The target is a START-like domain-containing protein from Spirosomataceae, and the binder is a nanobody; residues in both are numbered sequentially along the chain shown.

Target sequence: MTKHKFVTEFPFKTSPKVLFNYINSAGGLQQWFANHVSIDSDQNYIFEWDETLHKATHVSRPGKSARFDFLDADEGNSLEFKLILGELDGSTYLRISDTSDNDDDDELQDLWEGLISDLKDIVGG

Starting nanobody sequence: QVQLVESGGGLVQAGGSLRLSCAASGSDFHFIFRGWYRQAPGKQRELVAAIMYFIPIHYADSVKGRFTLSRDNAKNTVYLQMNSLKPEDTAVYYCNVGSKSSYWGQGTQVTVSS

The two are predicted to dock like this:
């Protein structure tokens, strides 16, 4: 019943504007996050992993954050991407908030490190 | 390359149990998706159970409450514990892992006799 919230951050050298396109669009997310990503007529995002489709509602704060709440039968799963400007170094940070049944933080960190490494290759750091 | 080795299939009487294993080896892996599919004779392949690390564990309605998906990260192995087996569970079971790219095992036969 109780969902586990996992939070991690990654620094990026690319601008917030460029990075936001990769966390808040179907085409951008499809480059690194899922096999296929589309948007239905109700503006829900549909993510495909290995022949399974997962629908999520989408809420955006332009230039700042994108939040996805999954509509699977097991409610309460969500993913939020938030752009944060590092005050001391001026770097852009991507904060990932992952709420699910998975409570293995080390595994989640390893997973996100791999996915973000792919994203960094695309956006140049 | 990722290689998947499936084991644990076989013949079992209705009401019995089997535990399938899928061990991954090869290059480093960061898989969003790890799961099991099955295909019975004359039927389409169907998803049985999957672990997705920021998305809920999914079970097909026909196996919910009877099958349990789990894993051992130290061994890079995914397990499917199948309890209260029925003849309708007879199928070839395929291990599948992936994120942007997908990898499939060769399949292991499960036969449940009445």
């Amino acid at each position: 019943m109780t969902k586990h919230k996992f939070v991690t951050e990654f620094p990026f050298k690319t601008s917030p504007k460029v990075l936001f396109n990769y966390i808040n669009s179907a085409g951008g997310l499809q480059q690194w996050f899922a096999n296929h990503v589309s948007i239905d007529s109700d503006q829900n995002y549909i993510f495909e992993w290995d022949e399974t489709l997962h629908k999520a509602t989408h809420v955006s704060r332009p230039g700042k954050s994108a939040r996805f709440d999954f509509l699977d039968a097991d409610e309460g799963n969500s993913l939020e991407f938030k752009l944060i400007l590092g005050e001391l170094d001026g770097s852009t940070y991507l904060r990932i908030s992952d709420t699910s049944d998975n409570d293995d933080d080390d595994e989640l960190q390893d997973l996100w490190e791999g996915l973000i490494s792919d994203l960094k290759d695309i956006v140049g750091g | 390359q990722v290689q998947l080795v499936e084991s644990g299939g076989g013949l079992v009487q209705a009401g019995g149990s089997l535990r399938l294993s899928c061990a991954a080896s090869g290059s480093d892996f960061h898989f969003i998706f790890r799961g099991w599919y099955r295909q019975a004779p004359g039927k389409q392949r169907e998803l049985v159970a999957a672990i997705m690390y920021f998305i809920p564990i999914h079970y097909a309605d026909s196996v919910k409450g009877r099958f349990t998906l789990s894993r051992d990260n130290a061994k890079n192995t995914v397990y499917l514990q199948m309890n209260s087996l029925k003849p309708e569970d007879t199928a070839v079971y395929y291990c599948n892992v992936g994120s942007k790219s997908s990898y499939w095992g060769q399949g292991t036969q499960v036969t449940v006799s009445s």

The structures described here are computed models, and each change in binding is a prediction rather than a measurement.

Evaluated H30I + I32L + Y53V + K100H. This mutant is predicted to bind more weakly than the incumbent, here the starting design. His30 and Ile32 sit in CDR1, where they contact the target's Leu111 and Gly114, and its Phe33, Trp49 and Leu115. Tyr53, in CDR2, packs against Glu107, Leu108 and Leu111, and its hydroxyl hydrogen-bonds to Glu107. Lys100, in CDR3, holds Asn35 through its backbone. The mutant's model is too uncertain to show new contacts. One inference is that valine, with no hydroxyl, cannot replace the bond to Glu107, but the mutations are not separated. The incumbent stands.

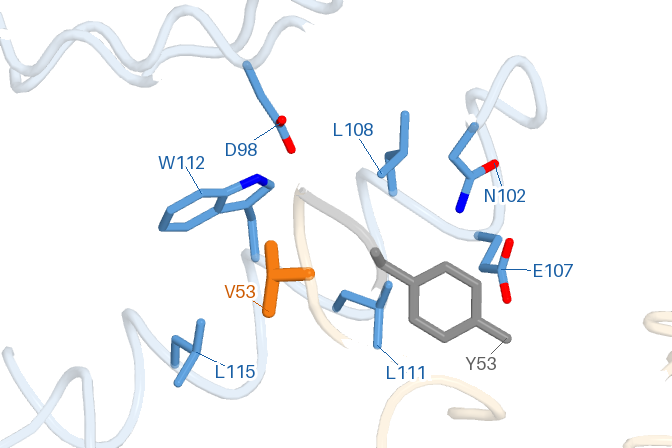
Y53V in close-up, with the old side chain gray, the new one orange and target residues, among them Glu107, Leu108 and Leu111, in blue. Dashes in these pictures mark polar contacts in a single prediction; the description keeps to bonds found in a majority of the models.

When F54L + N96D is introduced into the incumbent, binding to the target is predicted to decline. Phe54, in CDR2, lies against the target's Phe33, Asp98 and Trp112. Asn96, in CDR3, packs on Asp50 and hydrogen-bonds to it through its side chain. No reliable contacts can be read for the replacements. Aspartate probably suffers charge repulsion from Asp50, while leucine gives up an aromatic ring; how the loss divides between them is unknown. Neither mutation is kept.

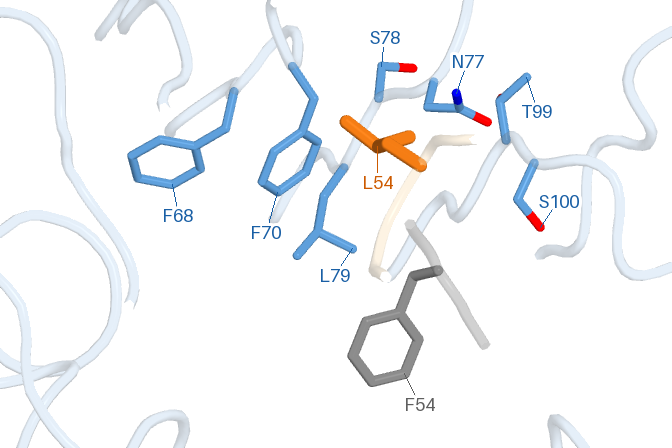
F54L laid onto the earlier design's pose, with target residues including Phe70, Asn77 and Leu79.

Swapped into the incumbent, the N96H change is not predicted to alter binding to the target appreciably. This is the same CDR3 position beside Asp50, now varied alone. The model does not place His96 securely, so its contacts remain open. A plausible reading is that histidine, being polar and able to carry a positive charge, is compatible with an acidic neighbor. With no gain to carry forward, Asn96 stays.

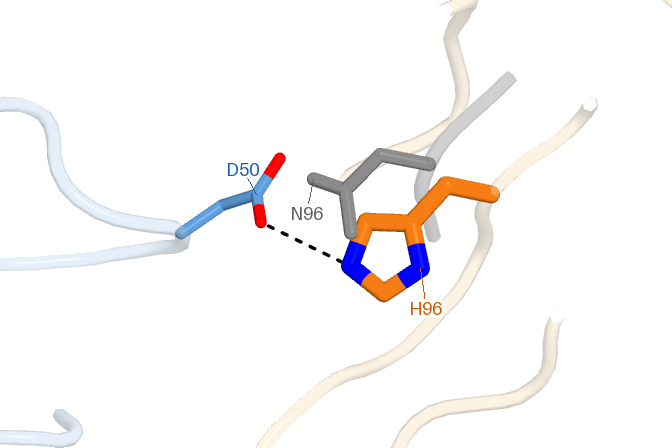
N96H beside the target's Asp50.

Evaluated G98N + S102N. This mutant is predicted to bind more weakly than the incumbent. Both positions are in CDR3 and both serve Asp50: Gly98 through a backbone hydrogen bond, Ser102 through its side chain. What the asparagines do instead cannot be modelled with confidence. Each is larger than the residue it replaces, so crowding around Asp50 is a reasonable inference, though the pair cannot be untangled. The incumbent is unchanged.

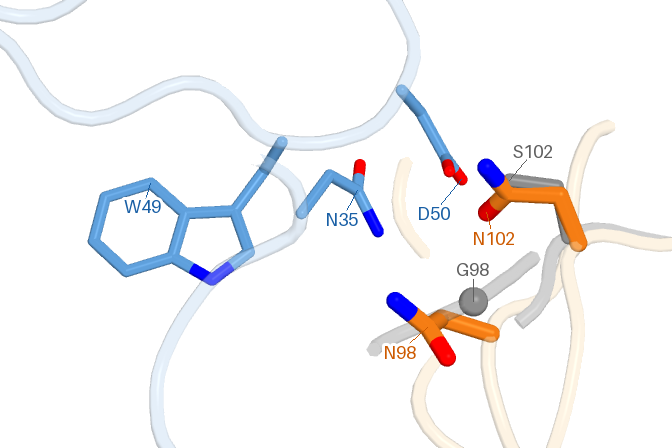
G98N + S102N laid onto the earlier design's pose, near the target's Asn35, Trp49 and Asp50.

When F31Y is introduced into the incumbent, binding to the target is predicted to decline. Phe31 is in CDR1, at the margin of the interface, where it only grazes the target's Leu111. The model gives no dependable position for Tyr31. The mutation adds a polar hydroxyl, which an apolar leucine would not be expected to reward, but so slight a contact leaves the result largely unexplained. Phe31 remains.

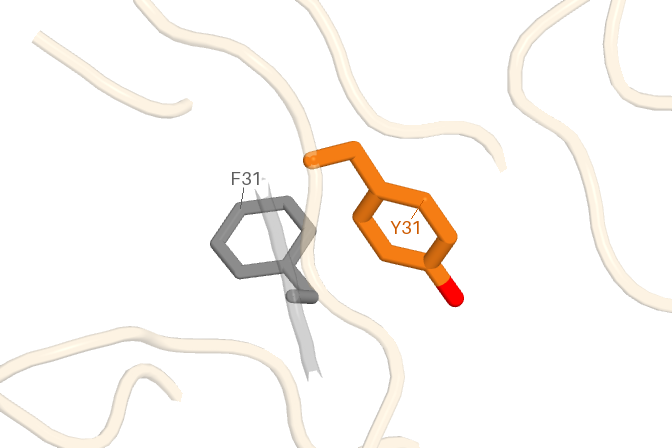
F31Y laid onto the earlier design's pose, with no target residue close enough to be drawn.

Swapped into the incumbent, the M52I change is predicted to boost binding to the target by a large margin. Met52, in CDR2, packs on the target's His54. Ile52 keeps that contact and also reaches Trp49, while in CDR3 Ser102 gains a hydrogen bond to Asn35. Isoleucine is branched and less flexible than methionine, so it may lose less freedom on binding. M52I is carried forward, and the design containing it becomes the incumbent.

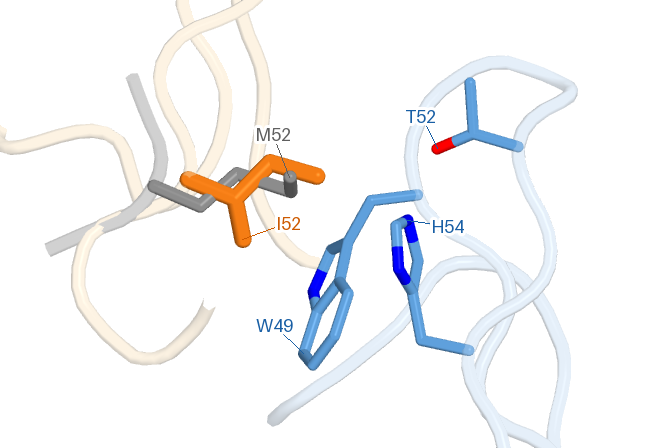
M52I among the target's Trp49, Thr52 and His54.

Evaluated I32L + Y53F + N96P + V97L. This mutant is predicted to bind much more weakly than the incumbent. Before the change, Ile32 packs on the target's Phe33, Trp49 and Leu115, Tyr53 hydrogen-bonds to Glu107, Asn96 does the same with Asp50, and Val97 lightly touches Asp50. The new contacts cannot be trusted. Phenylalanine and proline both lack the side-chain groups that made those hydrogen bonds, which may contribute to the loss, but nothing here isolates any one mutation. All four are dropped.

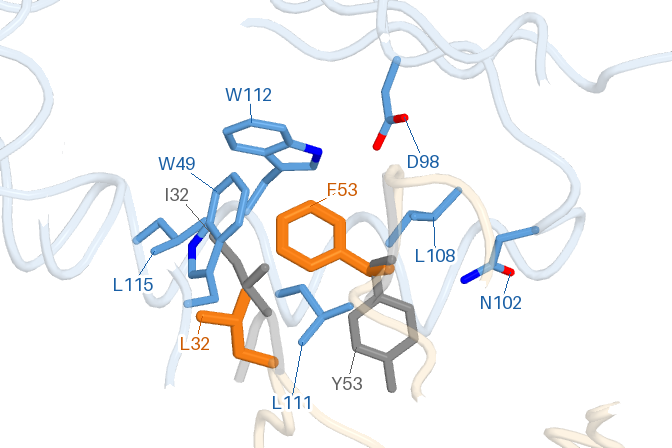
Y53F and I32L, with target residues including Trp49, Leu111 and Leu115.

When F31W is introduced into the incumbent, binding to the target is predicted to decline. Trp31 grazes Leu111 much as Phe31 does, and nearby the backbone of Phe54 gains a hydrogen bond to Asn77. These contacts do not account for the decline. Like tyrosine at this position, tryptophan is larger than phenylalanine and brings a polar group, so an added cost without an added contact is a cautious inference. Phe31 stays again.

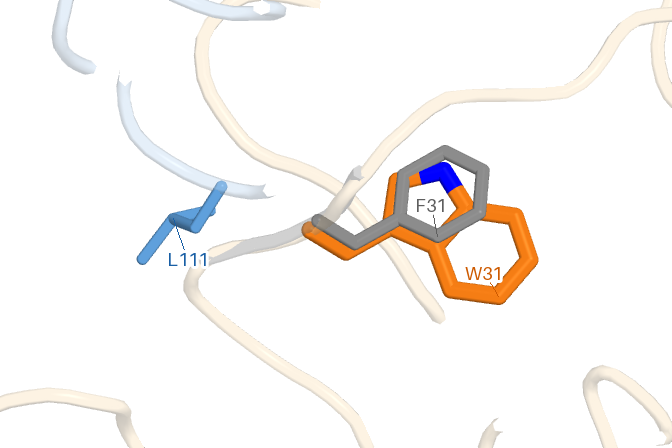
F31W near the target's Leu111.

Swapped into the incumbent, the P56G + V97A + G98S + S99T change is predicted to improve binding to the target. In CDR2, Gly56 gives up the packing of Pro56 on Asp72 and Asp74. In CDR3, Ala97 loses a faint touch on Asp50, but Ser98 now packs there, and its side chain hydrogen-bonds to Asn35 and to the backbone of Asp50. Thr99 keeps its backbone pairing with Asn35 and adds packing on the target's Phe33 and Leu115. Tyr53 trades its bond to Glu107 for a backbone bond to Asn102. The new CDR3 side chains are all small, so they may add contact without much crowding. The gain belongs to the set, and all four mutations are carried forward.

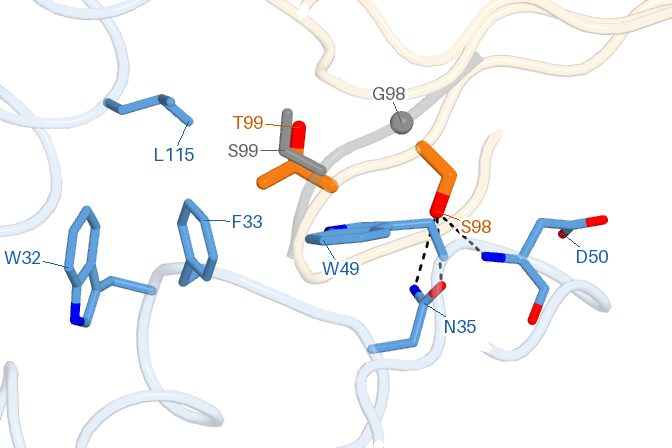
G98S and S99T, with target residues including Phe33, Asn35, Asp50 and Leu115.

Evaluated I55V + S101G. This mutant is predicted to bind more weakly than the incumbent. Val55, in CDR2, still packs on His54 and Phe70, and adds Asp72 and a backbone hydrogen bond to Asn77. Gly101, in CDR3, touches Asn35 as lightly as Ser101 did. The damage appears next door, where Thr99 loses its packing on Phe33 and Leu115. Glycine makes a loop more flexible, which could explain this, although valine's part is not excluded. Ile55 and Ser101 are retained.

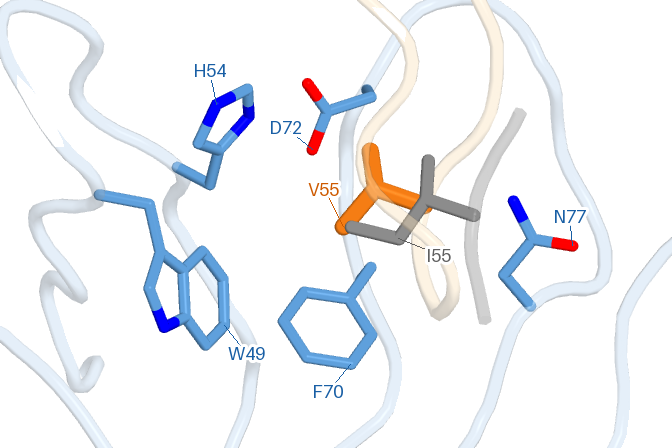
I55V among target residues including His54, Phe70, Asp72 and Asn77.

When I52L + F54Y is introduced into the incumbent, binding to the target is predicted to decline sharply. Leu52 still packs on Trp49 and His54. Tyr54 keeps Phe33 and Trp49 but loses Phe70, while its backbone gains a hydrogen bond to Asn77. Elsewhere, Tyr37 lets go of Asp50. Tyrosine's hydroxyl may be poorly suited to these aromatic surroundings, though leucine could share the blame. Ile52 and Phe54 stay.

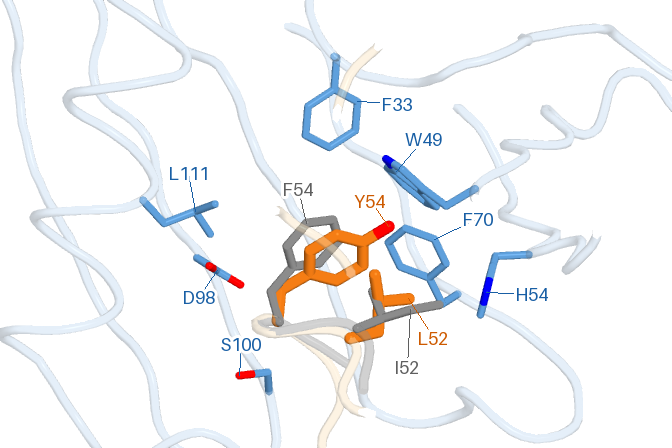
I52L and F54Y, with target residues including Phe33, Trp49, His54 and Phe70.

Swapped into the incumbent, the S98K change is predicted to impair binding to the target severely. Ser98 packs on Asp50 and hydrogen-bonds to its backbone and to Asn35; Lys98 retains only a faint touch on Asn35. Neighboring Lys100 gains a salt bridge with Asp118, yet Ile32 loses Phe33 and Phe54 loses Phe70. Lysine's charge should suit an acidic surface, so its length is the likelier problem in this confined spot. Ser98 is kept.

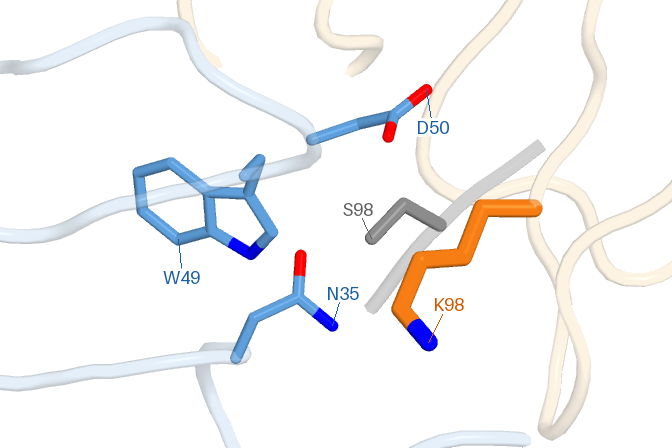
S98K near the target's Asn35, Trp49 and Asp50.

Evaluated S98A. This mutant is predicted to bind about as strongly as the incumbent. Ala98 still packs on Asp50 but cannot make the serine's side-chain hydrogen bonds. Thr99 also loses a backbone bond to Asn35, while His30 gains packing on Asp118. The inference is that small size matters more at position 98 than the hydroxyl does. The incumbent keeps Ser98.

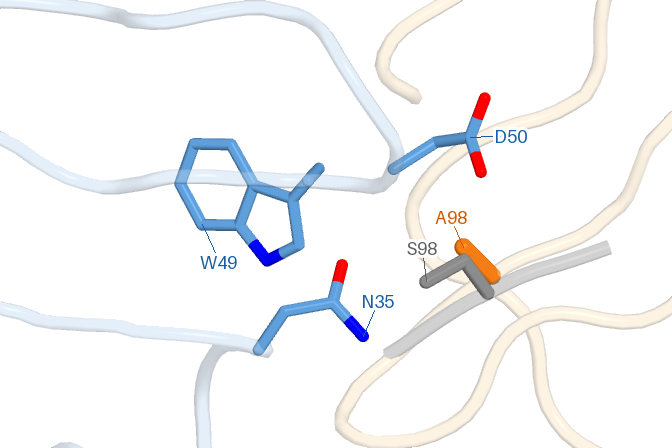
S98A near the target's Asn35, Trp49 and Asp50.

When H30S + I32N + Y53N + S98K is introduced into the incumbent, binding to the target is predicted to decline sharply. The set replaces His30 beside Leu111 and Gly114, Ile32 against Phe33, Trp49 and Leu115, Tyr53 against Glu107, and Ser98 at Asp50. The resulting interface is not modelled reliably. S98K is just as harmful in kind when made alone, so it may explain much of the loss; polar Asn32 would also suit its apolar neighbors poorly, but its share is unknown. None of the set is adopted.

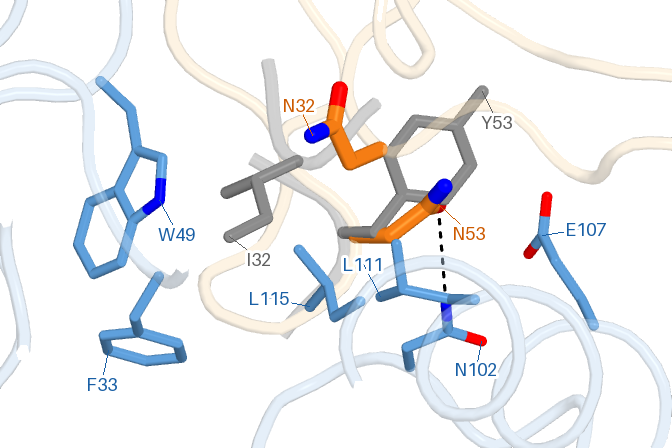
I32N and Y53N, with target residues including Phe33, Trp49, Glu107 and Leu115.

Swapped into the incumbent, the F33W + T99L change is predicted to impair binding to the target severely. In CDR1, Trp33 still packs on Trp49 and Asp50 but loses Thr52. In CDR3, Leu99 keeps its backbone bonds to Asn35 and its contact with Leu115 but loses the target's Phe33. Ile55 also comes away from His54. Both new side chains are bulkier, so crowding is a fair inference, without assigning it to either one. The binder's Phe33 and Thr99 remain.

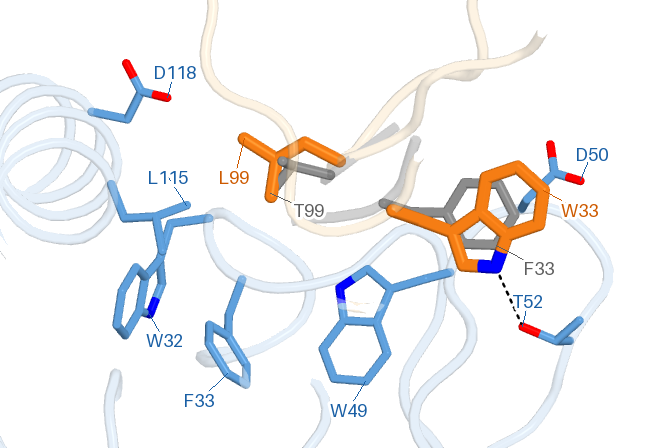
F33W and T99L, with target residues including Phe33, Trp49, Thr52 and Leu115.

Evaluated I55M + T99N. This mutant is predicted to bind more strongly than the incumbent. Met55 leaves His54, keeps Phe70 and adds Asp74 and Asn77, along with backbone pairing to Asp101. Asn99 gives up Phe33 and Leu115 yet preserves its backbone bonds to Asn35. His30 now packs on Asp118, and Phe54 recovers Asp98. Methionine's longer, flexible chain may help it reach along this surface, but the gain cannot be split between the mutations. Both are carried forward.

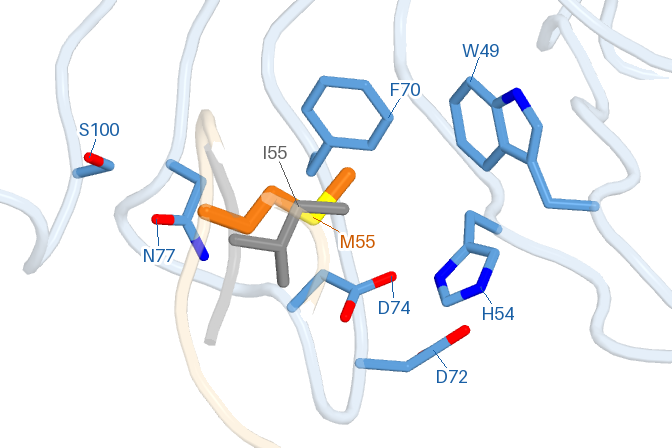
I55M, with target residues including His54, Phe70, Asp74 and Asn77.

This last mutant is the best design overall, predicted to bind far more strongly than the starting nanobody. It combines M52I, I55M, P56G, V97A and G98S with asparagine at position 99, which was first serine and then threonine.

Final nanobody sequence: QVQLVESGGGLVQAGGSLRLSCAASGSDFHFIFRGWYRQAPGKQRELVAAIIYFMGIHYADSVKGRFTLSRDNAKNTVYLQMNSLKPEDTAVYYCNASNKSSYWGQGTQVTVSS

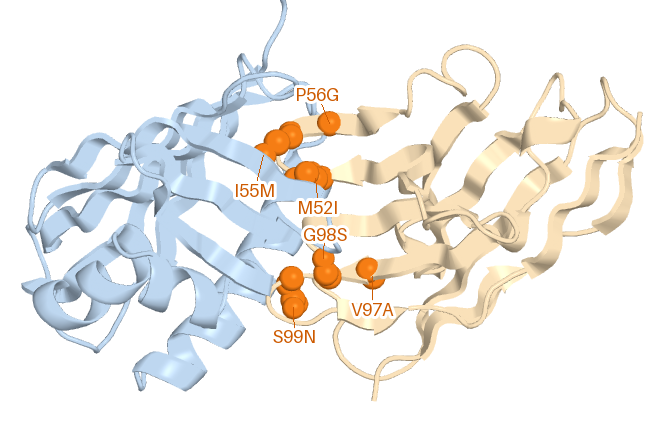
The whole final complex, with the target pale blue, the binder pale orange and the side chains that differ from the start shown as orange spheres.

The predictions favor a binder that sets apolar side chains against the target's aromatic patch and keeps small or polar ones around Asp50. Position 52 has the clearest lesson: isoleucine is strongly preferred to methionine against Trp49 and His54, while leucine is doubtful, having been tried only alongside F54Y. Phenylalanine at 33 and 54 and isoleucine at 32 fill the apolar contacts, and every mutant that replaces one of them is predicted to be weaker, though always in company with other changes. At 31, phenylalanine is better left alone, since tyrosine and tryptophan each fail singly.

Around Asp50, position 98 needs a small residue: serine and alanine serve about equally, and lysine is to be avoided. Position 96 accepts asparagine or histidine; aspartate and proline appear only in weaker combinations, and a negative charge there is a poor bet on chemical grounds. Position 99 works mainly through its backbone bonds to Asn35, so its side chain has some latitude, with bulky leucine suspect. Methionine at 55 is favored as part of a pair. Arg45 and Arg71, which form salt bridges with the target's Glu51 and Glu107, were never varied; keeping them is sensible, but untested.